# Substitutions in a minibinder against a Caulobacter DUF3768 protein

A lysine projects from a strand of the target, a DUF3768 domain-containing protein from Caulobacter, into a site otherwise rich in acidic and aromatic side chains. A 78-residue minibinder was modelled against this site. All structures and effects on binding were computational predictions, with nothing measured.

Target sequence: MTTIDASPVRELNDRFRMEVDHTLGRWVITSALNAKGPLFVQRACRAVQTFTAFGPENDPFGEHDCATLTLDNEAIIWKIDTYLDAEMKYAADHPEDPKRSYRVMTVMLSSDY

Starting binder: MRVRVRVRRLGGLVILTLYVNPDESDPRPWLIFDAFINEDDYDRYPAIAVAIRIDDREHVVILRRIPRNSDEFEAEIR

Modelled complex:
Amino acid sequence: MTTIDASPVRELNDRFRMEVDHTLGRWVITSALNAKGPLFVQRACRAVQTFTAFGPENDPFGEHDCATLTLDNEAIIWKIDTYLDAEMKYAADHPEDPKRSYRVMTVMLSSDY
Amino acid sequence: MRVRVRVRRLGGLVILTLYVNPDESDPRPWLIFDAFINEDDYDRYPAIAVAIRIDDREHVVILRRIPRNSDEFEAEIR
């Protein structure tokens, strides 16, 4: 296995998260989050887009691929999984290449786990 | 079968992402499984069991800390 520099992966993850770039993959929300209503969902997704509080403890690999945040005293968890393609079965073997990877952002409530 | 694990600590929550290659003769296909565990429980136990399902068969991945009190693991699949 070849060591991959985290910077290209981080840049794609940031673009996917911050710009909601559908060419890189798709966003999904859990049924529990959806049940909070469309305004709460919109605010949650916006908070994910603007999240910046990465550090060595919560982002040890430097990929900017998951974190938690608080909205209205509710813990929200978001995570990007990078797959080989849209079937979402296998991990990407080249997550640094947008033509050979498919990203899925999952936004969920703490009650989902 | 080969297993790799990545650990994320998110302030009271730990996410374990398991990458599983079900067929060592084909190095390309790695399945992804997530397990969520309370950080206190994660830190308490020297070994963590994660149930996964591959092609309608259940497996248990046993992650044993090496060295103790670390986020590094030796993995065994049953």

The binder's first strand lay along target residues N58 to T68, while its second and third strands met the lysine, K79, and the surrounding surface. Each variant was built on and compared with the template, the best design up to that point.

## 1. Positions 10 and 36

The first variant combined L to Y at position 10 with F to Y at position 36. L10 had rested on target N58, C66, A67 and T68, and F36 on M108 and Y113. Predicted binding was reduced, and no reliable pose emerged. Either tyrosine may have been too large or polar for its place.

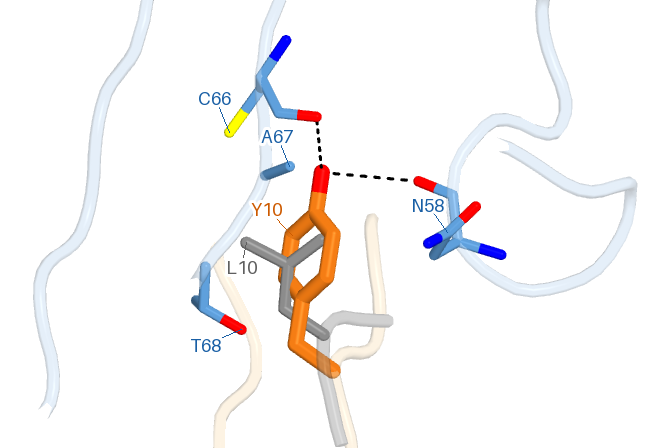
L to Y at position 10 near target N58, C66, A67 and T68, with the old side chain gray, the new one orange and target residues blue. Throughout, dashed lines are the polar contacts of just the one model drawn; the text follows the consensus of the predictions, so the two can differ.

## 2. Position 6

Binder R6, which lay against target F61 and formed a salt bridge with E63, was changed from R to W. Predicted binding was essentially unchanged. W6 made no lasting target contact, and binder R8 left F61, suggesting that these contacts were dispensable.

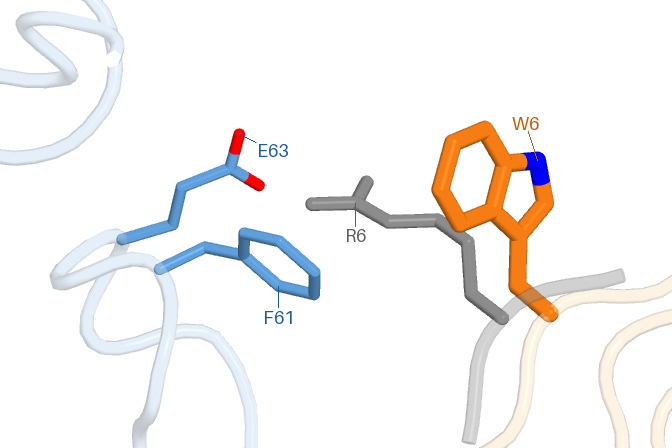
R to W at position 6, with target F61 and E63.

## 3. Positions 8 and 32

R to L at position 8 accompanied I to R at position 32. R8 had touched target F61 and C66 and paired with D65; I32 had contacted Y83 and A91. The modelled interaction got weaker, and the binder's placement became uncertain. Losing a polar partner for D65 or putting charge on a hydrophobic patch could each have been responsible.

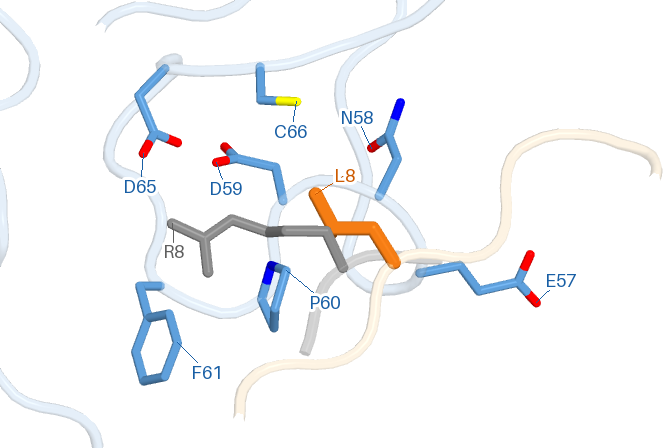
R to L at position 8, with target residues including F61, D65 and C66.

## 4. Positions 17 and 36

The substitutions were T to V at position 17, which had only grazed target K79, and F to E at position 36, which had contacted M108 and Y113. Predicted binding was greatly reduced, with no dependable pose. A carboxylate plausibly suited that hydrophobic surface poorly, although the valine's share was unknown.

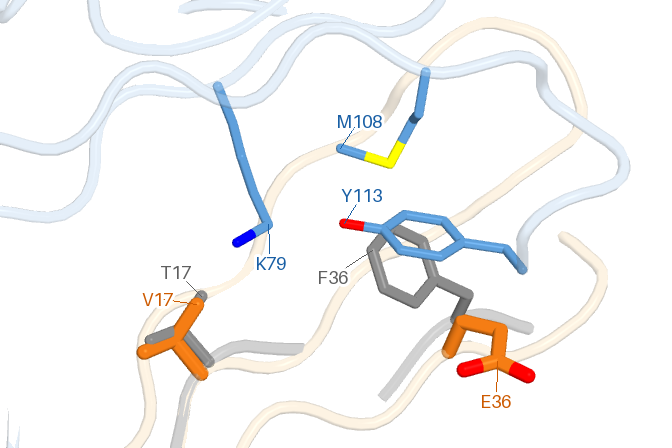
F to E at position 36 and T to V at position 17, with target K79, M108 and Y113.

## 5. Positions 6 and 34

R to H at position 6 was paired with D to I at position 34. R6 had engaged target F61 and E63, while D34 had formed a salt bridge with K79, close to the like-charged D81. The variant was predicted to bind more weakly and could not be placed with confidence. Since variant 2 had tolerated losing R6, removing the lysine's partner was the likelier cause.

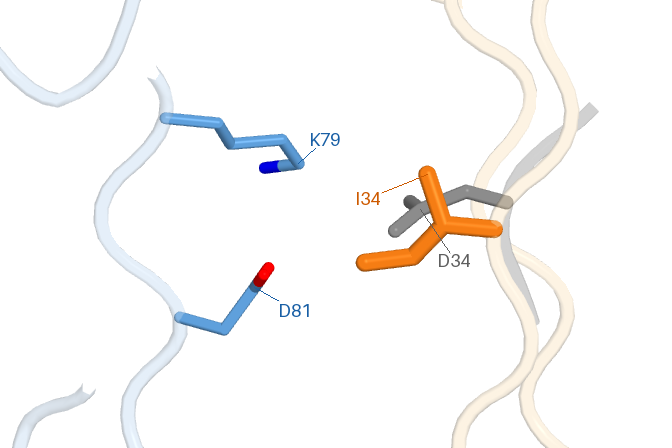
D to I at position 34, with target K79 and D81.

## 6. Position 13

L to Y at position 13 replaced a second-strand leucine that touched target I77 and Y113. Predicted binding was reduced. The model gave no clear arrangement, so crowding by the larger ring remained a conjecture.

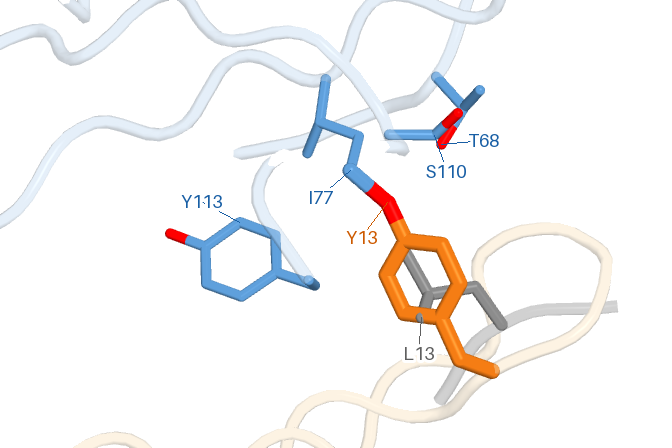
L to Y at position 13, with target T68, I77, S110 and Y113.

## 7. Position 39

E to R at position 39 reversed the charge of a first-helix residue that had no steady target contact. The modelled interaction got much stronger, and this variant became the template.

R39 formed a salt bridge with target E57. Binder R9 gained a backbone hydrogen bond to the same residue, R8 reached P60 and F36 reached I77, while L10 left C66 and L13 left I77. Replacing a negative charge with a positive one beside this acidic loop probably helped seat the binder's first strand.

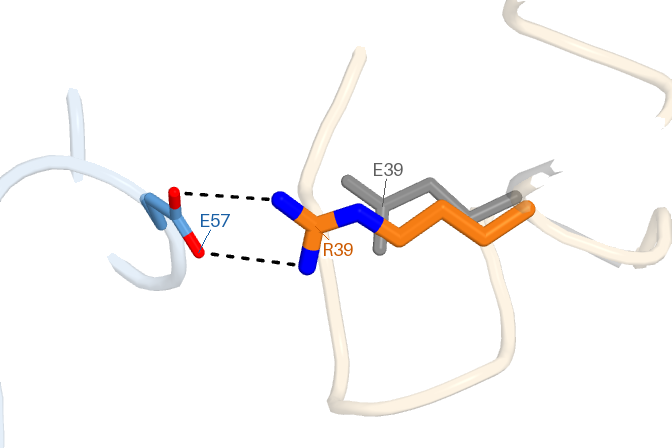
E to R at position 39, with target E57.

## 8. Positions 8 and 67

R to H at position 8 came with P to S at position 67, a loop position without steady target contact. R8 had touched target N58, P60, F61 and C66 and paired with D65, but sat near the positive K79. Predicted binding improved, and both substitutions were carried forward.

H8 stayed on F61 and C66 and hydrogen-bonded to D65. Binder T17 gained a hydrogen bond to K79, and L10 and L13 recovered their lost contacts, although the R9 backbone bond and the F36 contact with I77 lapsed. The largely neutral histidine may have satisfied D65 without repelling K79. S67 stayed off the interface, but an indirect contribution could not be excluded.

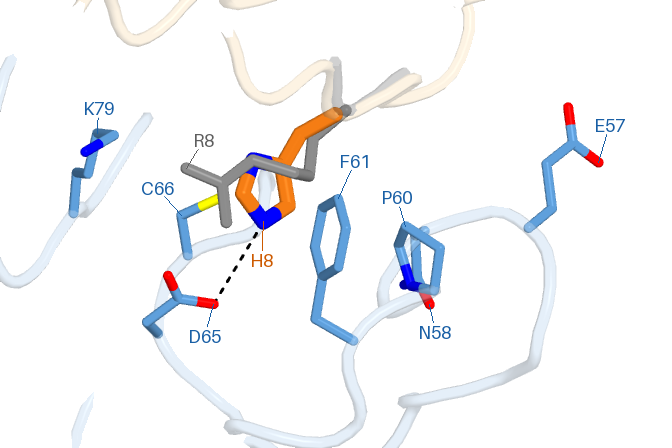
R to H at position 8, with target residues including F61, D65, C66 and K79.

## 9. Positions 8 and 32

This variant carried H to N at position 8 and I to F at position 32. H8 had engaged target F61, D65 and C66, and I32 had touched D81, Y83 and A91. Predicted binding fell sharply. N8 kept C66 but gave up F61 and D65, bonding instead to the N58 backbone, and binder T17 lost its bond to K79. F32 kept the same neighbours, so the shorter side chain at position 8 was the more evident suspect.

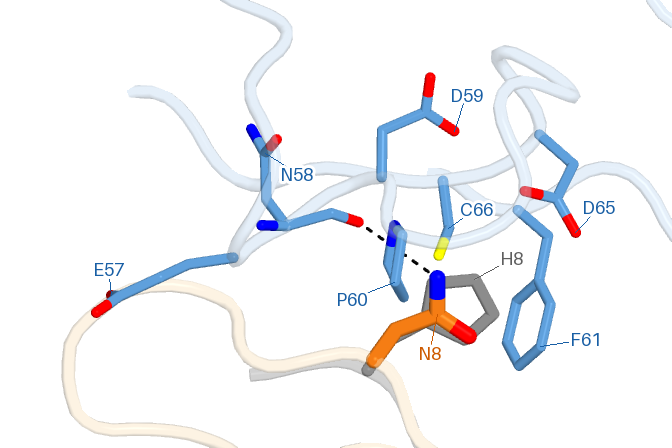
H to N at position 8, with target residues including N58, F61, D65 and C66.

## 10. Position 71

D to V at position 71 altered a binder loop with no persistent target contact. The modelled interaction stayed about the same. V71 also remained off the interface, which probably explained the small effect; binder H8 gained P60 and L10 lost C66.

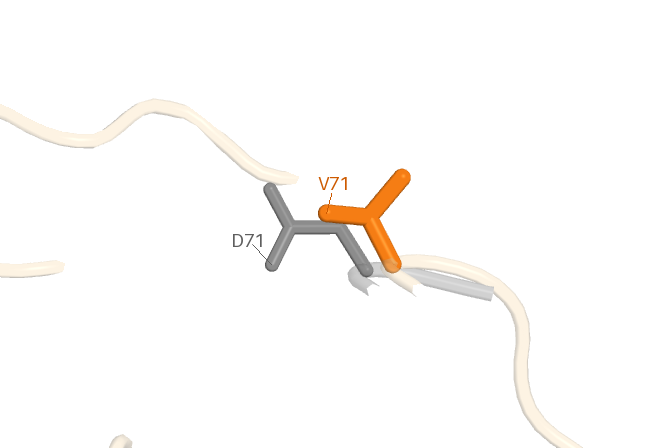
D to V at position 71, with no target residue close enough to be drawn.

## 11. Position 36

F to N at position 36 removed the ring that lay on target M108 and Y113. This variant was predicted to bind far more weakly. N36 retained only Y113, and binder L13 and I32 lost I77 and D81, respectively. As a lone substitution, it showed that position 36 mattered, probably because a small amide covered the hydrophobic patch poorly.

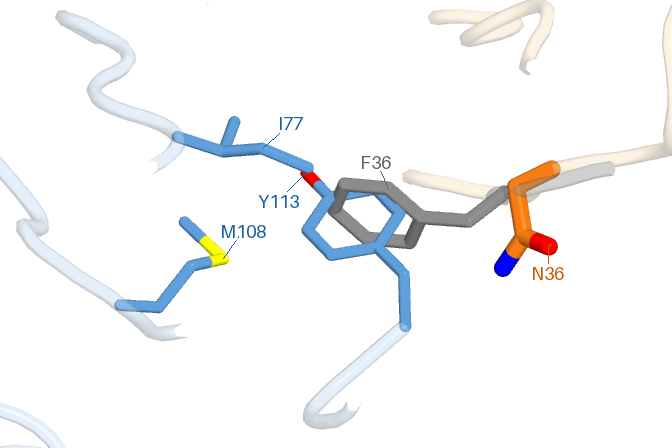
F to N at position 36, with target I77, M108 and Y113.

## 12. Positions 4 and 34

R to E at position 4, by now without steady target contact, was combined with D to E at position 34, the partner of target K79. Predicted binding was reduced. E34 kept the salt bridge and remained near D81, which binder I32 no longer touched. The contacts explained little, though the longer side chain or added negative charge near an acidic target may have been unfavorable.

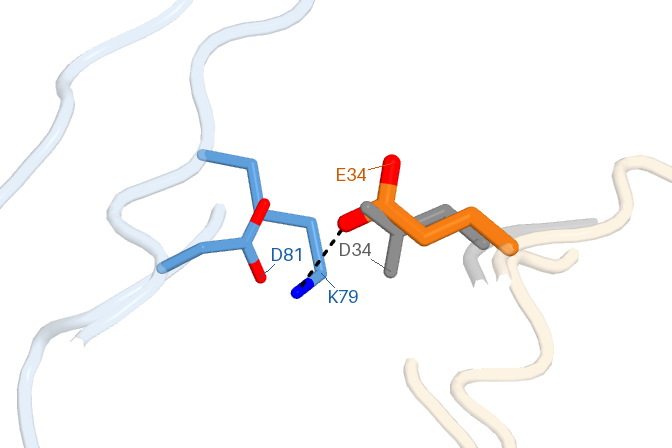
D to E at position 34, with target K79 and D81.

## 13. Positions 32 and 36

I to M at position 32 and F to I at position 36 changed residues resting on target D81, Y83 and A91, and on M108 and Y113, respectively. Predicted binding was about level with the template.

M32 kept its neighbours and added a backbone hydrogen bond with K89, while I36 touched only Y113. Binder D55 also paired with K89, and L13 reached S110. Either hydrophobic character sufficed at position 36, or these gains offset the loss of M108.

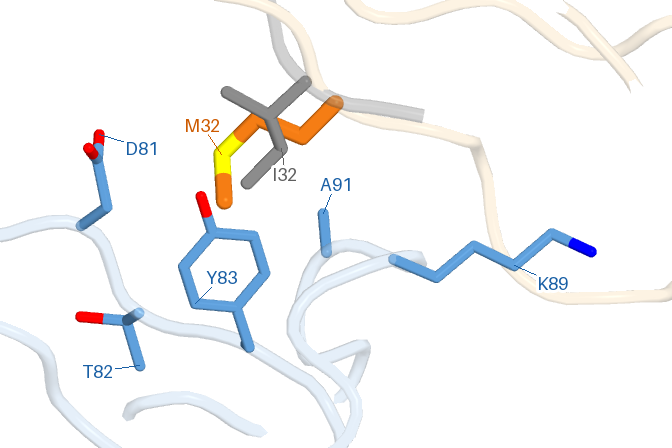
I to M at position 32, with target D81, T82, Y83, K89 and A91.

## 14. Positions 29 and 36

P to W at position 29, a loop residue against target Y90, joined F to T at position 36, which had covered M108 and Y113. The modelled interaction got much weaker. W29 kept Y90 and added L84, but T36 lost M108, and binder L13 and I32 lost Y113 and D81, respectively. The result echoed variant 11, pointing to the small polar residue without clearing the tryptophan.

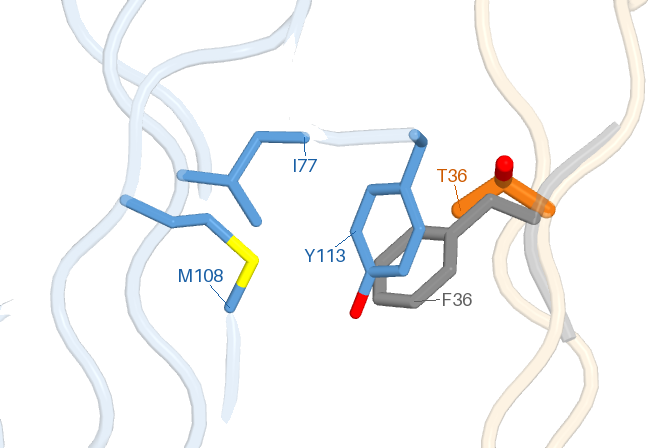
F to T at position 36, with target I77, M108 and Y113.

## 15. Positions 8 and 34

H to Y at position 8 was made with D to R at position 34. H8 had contacted target F61, D65 and C66, and D34 had paired with K79. The variant was predicted to bind more weakly.

Y8 preserved the histidine's contacts and added P60. R34 formed salt bridges with D65 and D81 but placed a positive charge beside K79, which lost its contacts with binder I15 and T17. Disturbance around the lysine may have outweighed the new pairings.

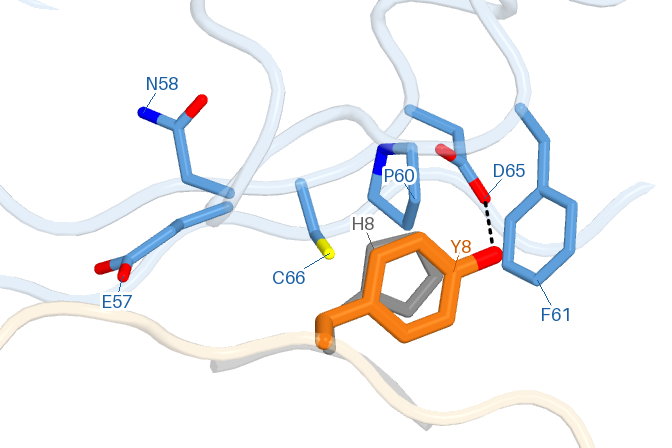
H to Y at position 8, with target residues including P60, F61, D65 and C66.

## 16. Positions 10 and 15

L to V at position 10 shortened the residue on target N58, C66, A67 and T68, while I to Y at position 15 enlarged one touching K79. Predicted binding dropped steeply, and the pose was unresolved. A gap at one position or crowding at the other was plausible.

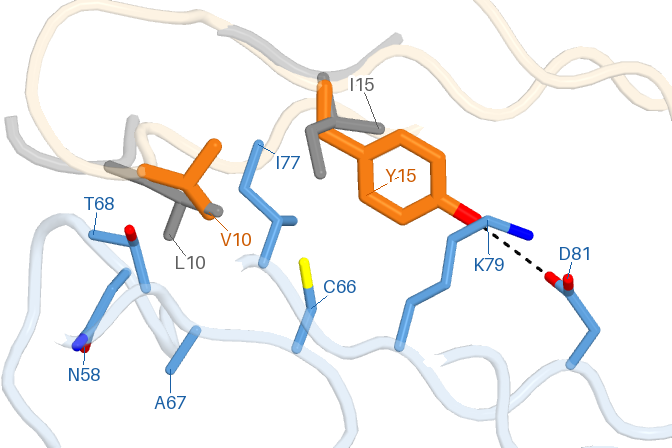
L to V at position 10 and I to Y at position 15, with target residues including C66, A67, T68 and K79.

## 17. Positions 7 and 9

The first strand received V to L at position 7 and R to F at position 9. V7 had brushed target P60 and F61, and R9 had lain against E57. The modelled interaction weakened greatly. Both replacements kept those contacts, while binder L10 lost C66 and I32 lost D81. These small shifts did not account for the result, though losing a positive charge beside E57 may have contributed.

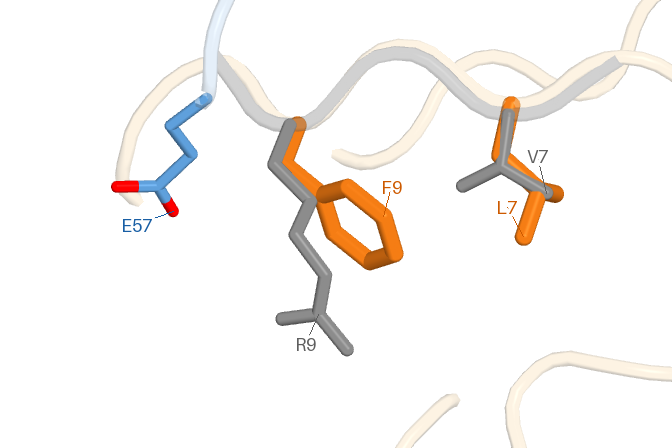
R to F at position 9 and V to L at position 7, with target E57.

## 18. Positions 15 and 29

I to L at position 15, which touched target K79, was combined with P to E at position 29, which touched Y90. The variant was predicted to bind more tightly and became the template.

L15 stayed on K79, and E29 added a hydrogen bond to Y90. Binder H8 reached P60 and R9 regained its backbone bond to E57, while L13 left I77 and T17 exchanged its hydrogen bond to K79 for a packing contact. The bond to Y90 was a plausible source of the gain, but neither substitution was tested alone.

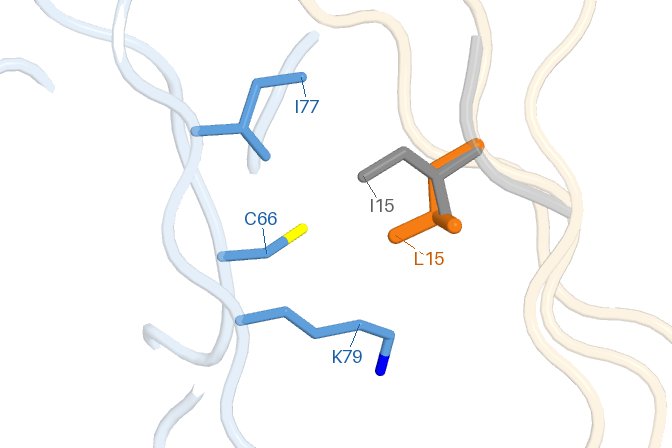
I to L at position 15, with target C66, I77 and K79.

## 19. Positions 8 and 30

H to Q at position 8 accompanied W to R at position 30. H8 had engaged target P60, F61, D65 and C66, and W30 had shared a backbone hydrogen bond with A91. Predicted binding was strongly reduced.

Q8 reproduced the histidine's contacts. R30 lost the backbone bond and lay against Y90 and the like-charged K89, and binder I32 left D81. Position 30 was therefore the likelier source of the loss.

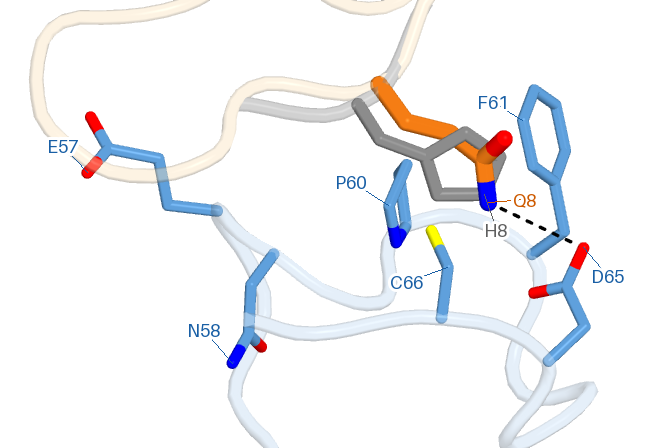
H to Q at position 8, with target residues including P60, F61, D65 and C66.

## Final design and interface preferences

Variant 18 was the best overall, with a confidently modelled interface and predicted binding far stronger than at the start. It carried H8, L15, E29, R39 and S67.

Final binder: MRVRVRVHRLGGLVLLTLYVNPDESDPREWLIFDAFINRDDYDRYPAIAVAIRIDDREHVVILRRISRNSDEFEAEIR

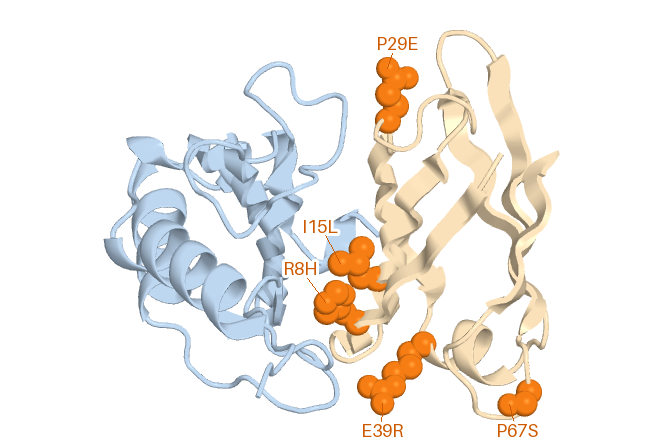
The final complex, with the target pale blue, the binder pale orange and side chains that differ from the start as orange spheres.

The clearest predicted preferences were for a positive side chain at binder position 39, facing target E57, and a sizeable hydrophobic one at position 36, on I77, M108 and Y113. Phenylalanine served there, and isoleucine was tolerated alongside M32.

With less certainty, because substitutions were paired, the predictions favored histidine at position 8 against target F61 and D65, aspartate at 34 and leucine at 15 beside K79, and glutamate at 29 by Y90. They also supported keeping binder R9 near E57, L10 on A67 and T68, the W30 backbone bond to A91, and a hydrophobic residue at 32 on Y83. Positions 6 and 71 tolerated the single substitutions tried.

The predictions argued against small polar or acidic residues at position 36 and tyrosine at 13. More tentatively, they disfavored positive charge beside target K79 or K89, even though this acidic site rewarded it opposite E57.